# Exploring a nanobody's interface with a DUF2383 protein

The target is a DUF2383 domain-containing protein from Criblamydia sequanensis.

Target sequence: MISGKETLHQALDYEISVLRELLASFFEEERALLEQNKNACGSILENRLELMKHLETCHPAVMKLTLKFAKDRKISLPKIRQISYSDSFKLLKSCLIENDVELLTQCTQIEAIIDTIVAKSDRIGQLIKNRVSLPTPPVLKPIPQEKTLPKTRVSVIGLDEKEE

Starting nanobody, numbered sequentially along the chain: QVQLQESGGGLVQPGGSLRLSCAASGSLDGVKSIGWYRQDPGKGRELVALIISEGLTIYAGSVKGRFTISRDNAKNTVYLEMSSLKPEDTAVYYCNAWKRLGGGRSKMFWGQGTQVTVSS

Here is the predicted structure of the unmutated complex.
């Protein structure tokens, strides 16, 4: 039998795995840009889009488990009609106590991965700006410097999205 | 290292039901999830359903309430039970395993796909 805390731990471990692959795609893109290997960038960006779709599908489970965790501990949470991806982990952290060592560690890992993705995205944006002669077709609009994570809306099966 | 074999696709009328099976074999240590994706011609693959643990399943909104994913650990087989099928469910359905390889790296493994056609 798996407790609600253990289920949340498993969901976060899975999401960390997806985030690590997402981070790797930014390192691969940076390397490709530095080596002027424009043939590699297309497949890197396609892989990144699949990882982003995967994250969007699995993150709502983490949010559901976070809400249940807070309810079980009788913690009042703000309304979550609209919460950024990053803020969702701050919300979880607000429900934790010092004895929640594994969950606290996972939240710290996620924050570090997100910070590194943002930094790498900014670096890639600078590399692209310095290489004006490398056009990106409009259909493939991967704009890495604009793909920071914090503004992703949370969609959970059974939760209403903010009006579009 | 992970081999996935789908079966159970076919032609079915709207409103009908099908059960897809995915037999997993090979090196299964480190598998983080097994699930189903589907693909229309000329489009990318779309996640349909995912099972991470016995108590954690995830469904795309378009199939929630109609599809059920389940796992038989003794047979290393994952099932997708599809009901109330619609023409828009027509696609090639792929089994997928997401496996950790070590050193912080992971990889998706794919089956060959099975065609599901919903047509009158």

All structures and outcomes here are computed predictions, untested by experiment.

## Round 1: S33->L/L50->H

What happens with leucine at the binder's position 33, in CDR1, and histidine at 50, in CDR2?

Prediction: The variant is expected to bind more weakly. S33 originally hydrogen-bonds to target Y14, while L50 rests against target Y14 and H54. The variant cannot be placed reliably, and neither replacement can be blamed alone.

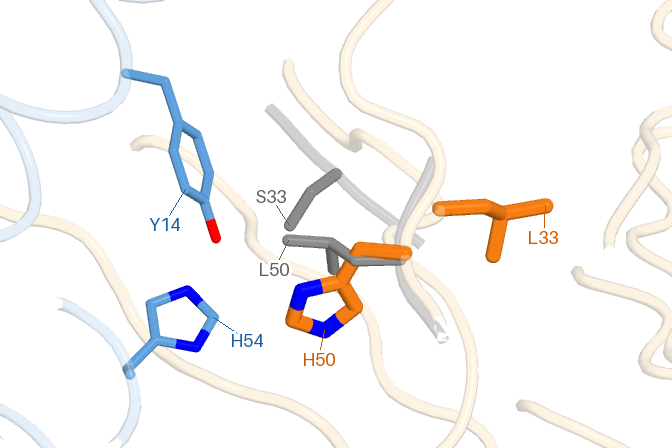
S33->L/L50->H overlaid on the earlier pose, with old side chains gray, new ones orange, and target Y14 and H54 blue. In every panel, a dashed line is a polar contact in that particular model; only those that persist from model to model count as bonds in the text.

## Round 2: L56->Q/R100->G

How does the starting design respond to glutamine in CDR2 and glycine in CDR3?

Prediction: Its predicted affinity decreases. Beforehand, L56 lies against target A11 and R100 grazes target S17. The new binding geometry is uncertain, so the loss of a nonpolar contact is only one possible cause.

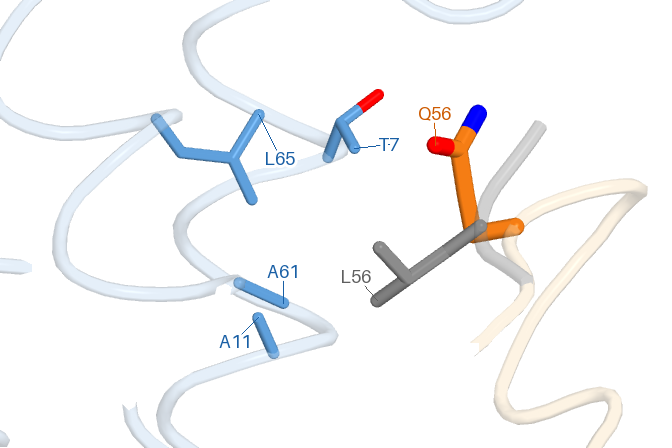
L56->Q overlaid on the earlier pose, near target T7, A11, A61 and L65.

## Round 3: L56->F

What if position 56 stays hydrophobic but becomes aromatic?

Prediction: This replacement is predicted to be harmful. No dependable pose emerges to explain why, but a rigid ring may fit poorly where leucine meets the target's small A11.

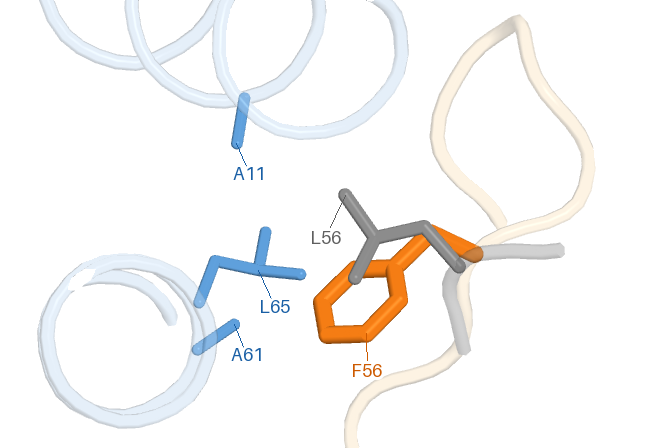
L56->F overlaid on the earlier pose, near target A11, A61 and L65.

## Round 4: I52->W

What does tryptophan do at position 52 of CDR2?

Prediction: It is predicted to destabilize the complex, so the starting design stays. I52 sits against target Y14. Tryptophan might crowd that spot, though its own placement is unresolved.

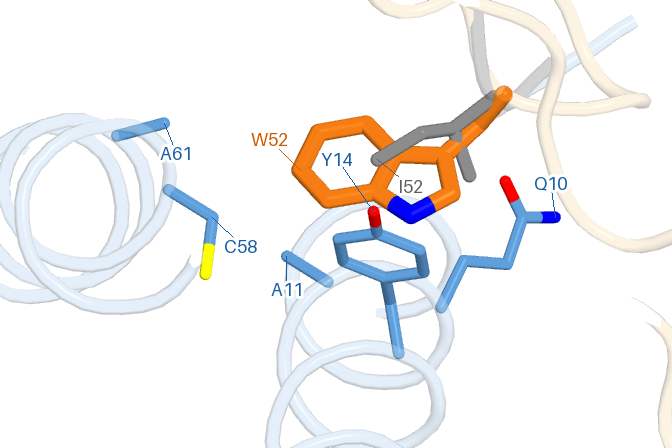
I52->W among target Q10, A11, Y14, C58 and A61.

## Round 5: S33->G

What follows from removing the side chain at CDR1 position 33?

Prediction: The binder is predicted to bind much more tightly and becomes the best design so far. Glycine gives up serine's hydrogen bond and hardly reaches target Y14. However, binder L56 gains contact with target T7 and Q10, and binder W98 hydrogen-bonds to target S17. Extra room beside Y14 may let the loops settle, which would also fit the setback involving bulky L33.

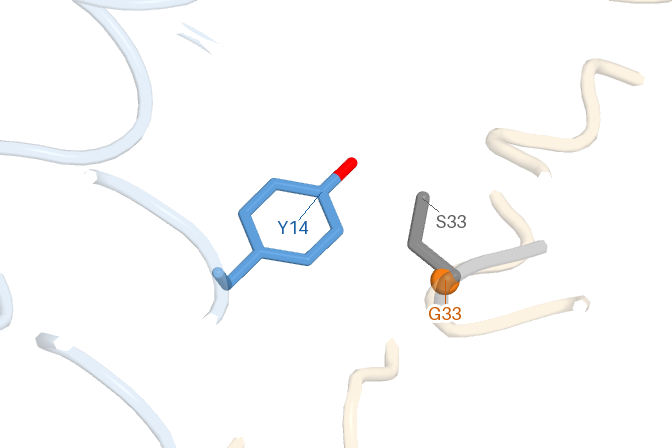
S33->G beside target Y14.

## Round 6: I58->Y

With G33 in place, how does tyrosine fare at CDR2 position 58?

Prediction: It is predicted to be harmless, without a clear benefit, and is not kept. Isoleucine touches target A61, and tyrosine adds target C58. Losses elsewhere, including binder W98's contact with target H54, may offset that gain.

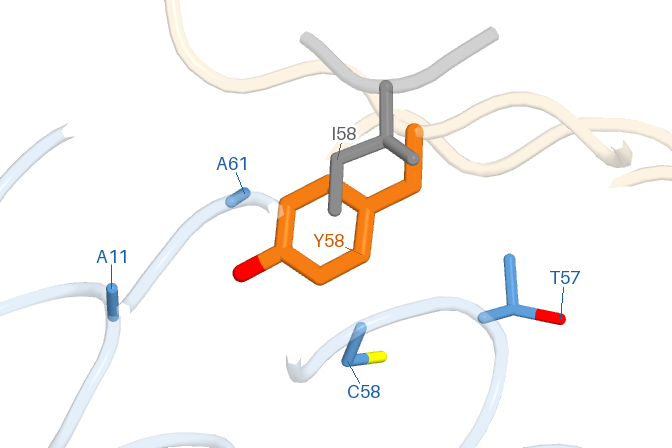
I58->Y near target A11, T57, C58 and A61.

## Round 7: I52->L/S53->D

Suppose these CDR2 neighbors become leucine and aspartate: what changes?

Prediction: Computed affinity decreases sharply. In the best design so far, I52 leans on target Y14 and S53 hydrogen-bonds to target Q10. The variant has no trustworthy arrangement, leaving altered branching and added charge as possible causes.

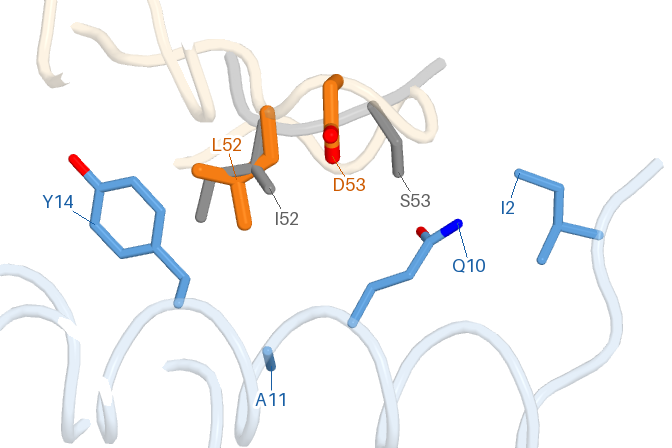
I52->L/S53->D overlaid on the earlier pose, near target I2, Q10, A11 and Y14.

## Round 8: L50->V/S53->A

What is the effect of two smaller side chains in CDR2?

Prediction: The pair is predicted to weaken binding. Valine scarcely reaches target Y14, which leucine packed against, and alanine lacks the hydroxyl that bonded to target Q10. Binder L56 also loses target T7 and Q10. Either replacement could be responsible.

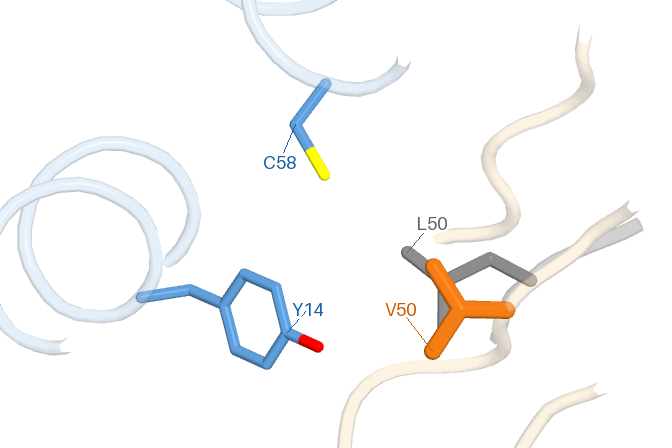
L50->V near target Y14 and C58.

## Round 9: L50->K

How does lysine alone compare with leucine at position 50?

Prediction: Lysine is predicted to destabilize the complex severely. Its contacts cannot be established, but burying a charge where leucine meets the ring of target Y14 is probably costly.

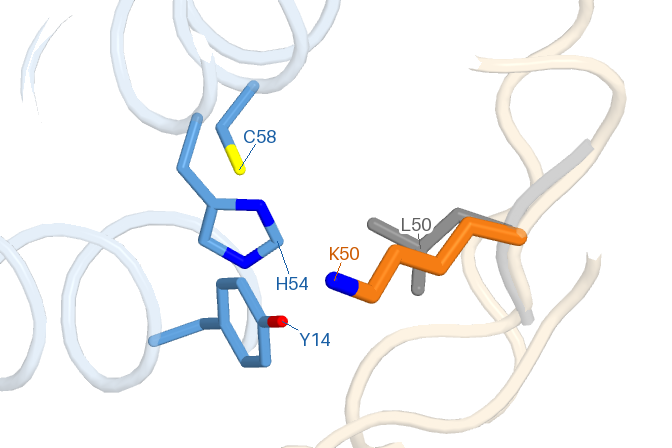
L50->K overlaid on the earlier pose, near target Y14, H54 and C58.

## Round 10: I58->L/W98->R

What comes of pairing leucine in CDR2 with arginine in CDR3?

Prediction: This design is expected to bind far more weakly. L58 keeps target A61 and adds C58. W98 had spread across target Y14, S17, V18, E21, L51 and H54, whereas arginine retains only Y14, with a hydrogen bond, and E21, with a salt bridge. Losing the broad ring is a likely cause, although it is not tested separately.

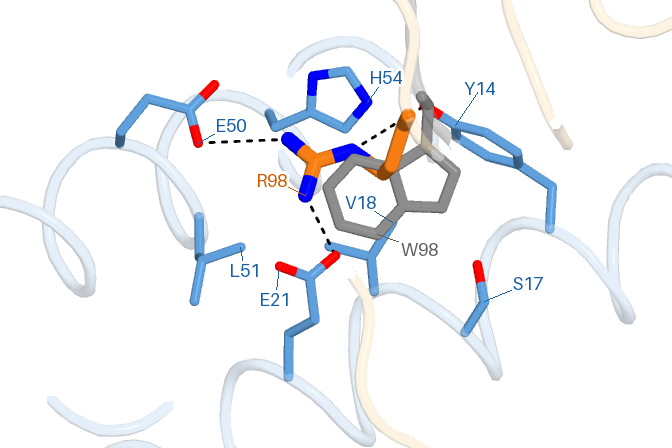
W98->R among target Y14, S17, V18, E21, L51 and H54.

## Round 11: G104->D

What happens when CDR3 position 104 acquires a negative charge?

Prediction: Modelled affinity is essentially unchanged, so glycine stays. Glycine only brushes target R20 and E21, while aspartate forms a salt bridge with R20. The cost of shedding water may cancel the attraction.

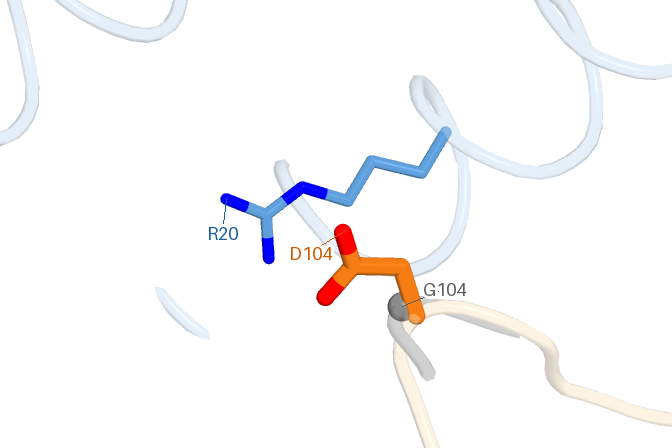
G104->D beside target R20.

## Round 12: L50->Q

How does position 50 respond to a polar but uncharged side chain?

Prediction: Glutamine is predicted to be very harmful. Leucine's packing against target Y14 gives way to a hydrogen bond, and the binder shifts on the target. Together with the earlier variants, this suggests a need for leucine's nonpolar character and reach.

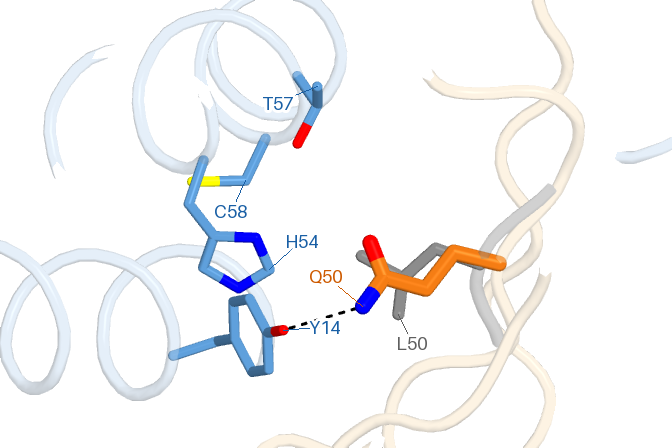
L50->Q near target Y14, H54, T57 and C58.

## Round 13: K32->L/G104->N

What do leucine in CDR1 and asparagine in CDR3 do together?

Prediction: They are predicted to stabilize the complex, and both join G33 in the best design so far. L32 keeps lysine's contact with target Y14 without carrying a charge, and N104 rests against target R20, which glycine hardly reached. Either could supply the benefit.

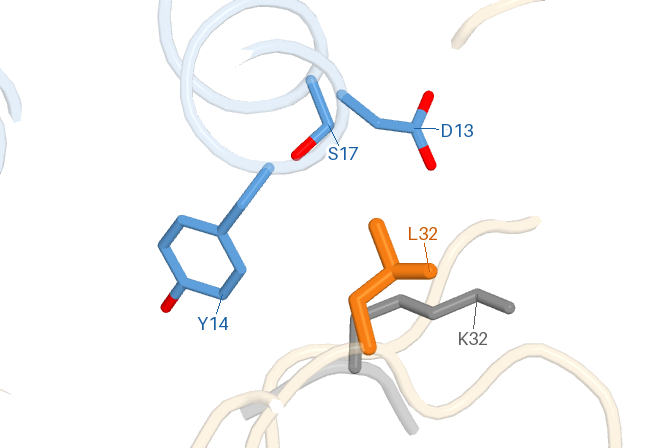
K32->L near target D13, Y14 and S17.

## Round 14: I34->M/M108->R

What about methionine in CDR1 alongside arginine in CDR3?

Prediction: Computed affinity increases, and both replacements are carried forward. M108 only skimmed target H54, whereas R108 forms a salt bridge with target E50. Position 34 makes no lasting target contact before or after. The charge pair is a plausible explanation, but an indirect effect of M34 remains possible.

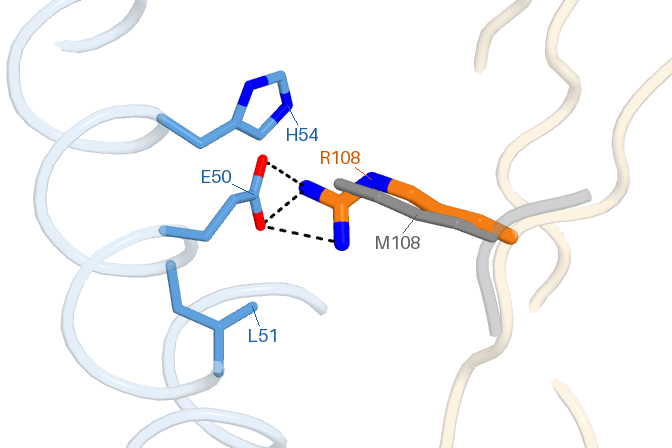
M108->R near target E50, L51 and H54.

## Round 15: N104->D

In this new setting, how does aspartate compare with asparagine?

Prediction: The two are expected to bind about equally well, and N104 stays. Both lie against target R20, but aspartate loses asparagine's hydrogen bond. As in round 11, a negative charge here brings no evident advantage.

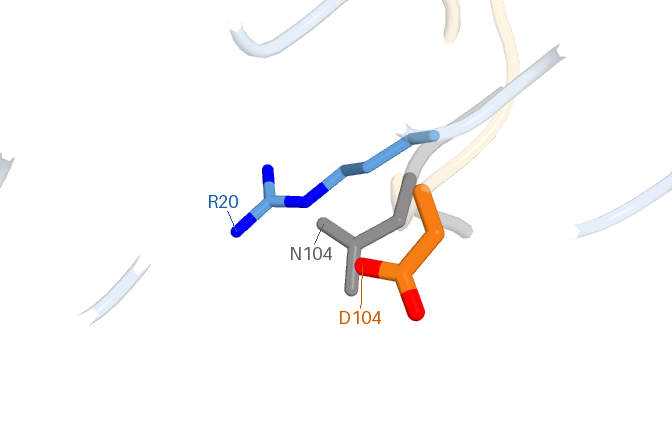
N104->D beside target R20.

## Round 16: N104->Q/R105->L

What results when these adjacent CDR3 residues become glutamine and leucine?

Prediction: Modelled affinity decreases steeply, and the pair is dropped. Q104 preserves the hydrogen bond to target R20. R105 had packed against target E21 and A24 and formed salt bridges with E21 and E28, all of which leucine loses. Binder W98 and S106 also lose hydrogen bonds to target S17 and E21, respectively. This points toward position 105 without isolating it.

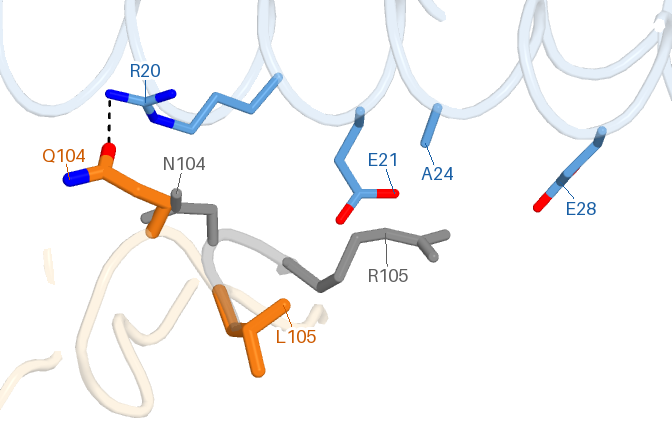
N104->Q/R105->L near target R20, E21, A24 and E28.

## The resulting design

The overall best comes from round 14 and carries K32->L/S33->G/I34->M/G104->N/M108->R. It is predicted to bind much more tightly than the starting nanobody, with a confidently modelled interface.

Final sequence: QVQLQESGGGLVQPGGSLRLSCAASGSLDGVLGMGWYRQDPGKGRELVALIISEGLTIYAGSVKGRFTISRDNAKNTVYLEMSSLKPEDTAVYYCNAWKRLGGNRSKRFWGQGTQVTVSS

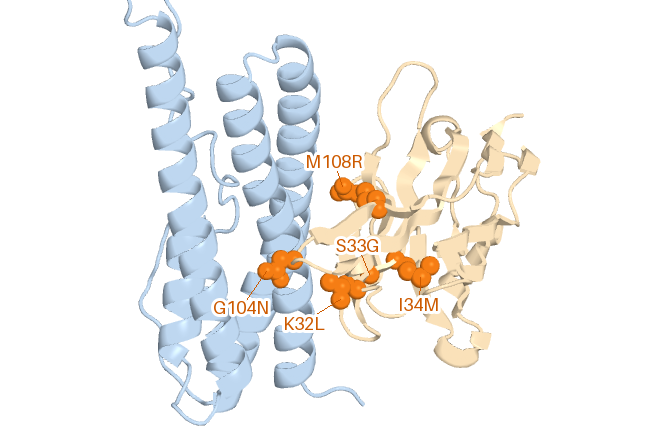
The whole final complex, with the target pale blue, the binder pale orange and side chains that differ from the start as orange spheres.

## What this target wants from a binder

The predictions favor hydrophobic packing around target Y14, supplied by binder L32, L50, I52 and W98, with glycine at 33 apparently leaving room. Nearby, binder S53 offers a hydrogen bond to target Q10, while aliphatic L56 and I58 cover target A11 and the T57, C58 and A61 patch.

Around this core, they favor arginines facing acidic target residues: R100 with D13, R105 with E21 and E28, and R108 with E50. Binder positions 58 and 104 allow some variation.

They disfavor polar or charged side chains at 50 and large aromatics at 52 or 56. Paired replacements also argue, less directly, against giving up S53, W98 or R105. A new hydrogen bond or salt bridge does not by itself ensure tighter predicted binding, especially when it comes at the expense of packing.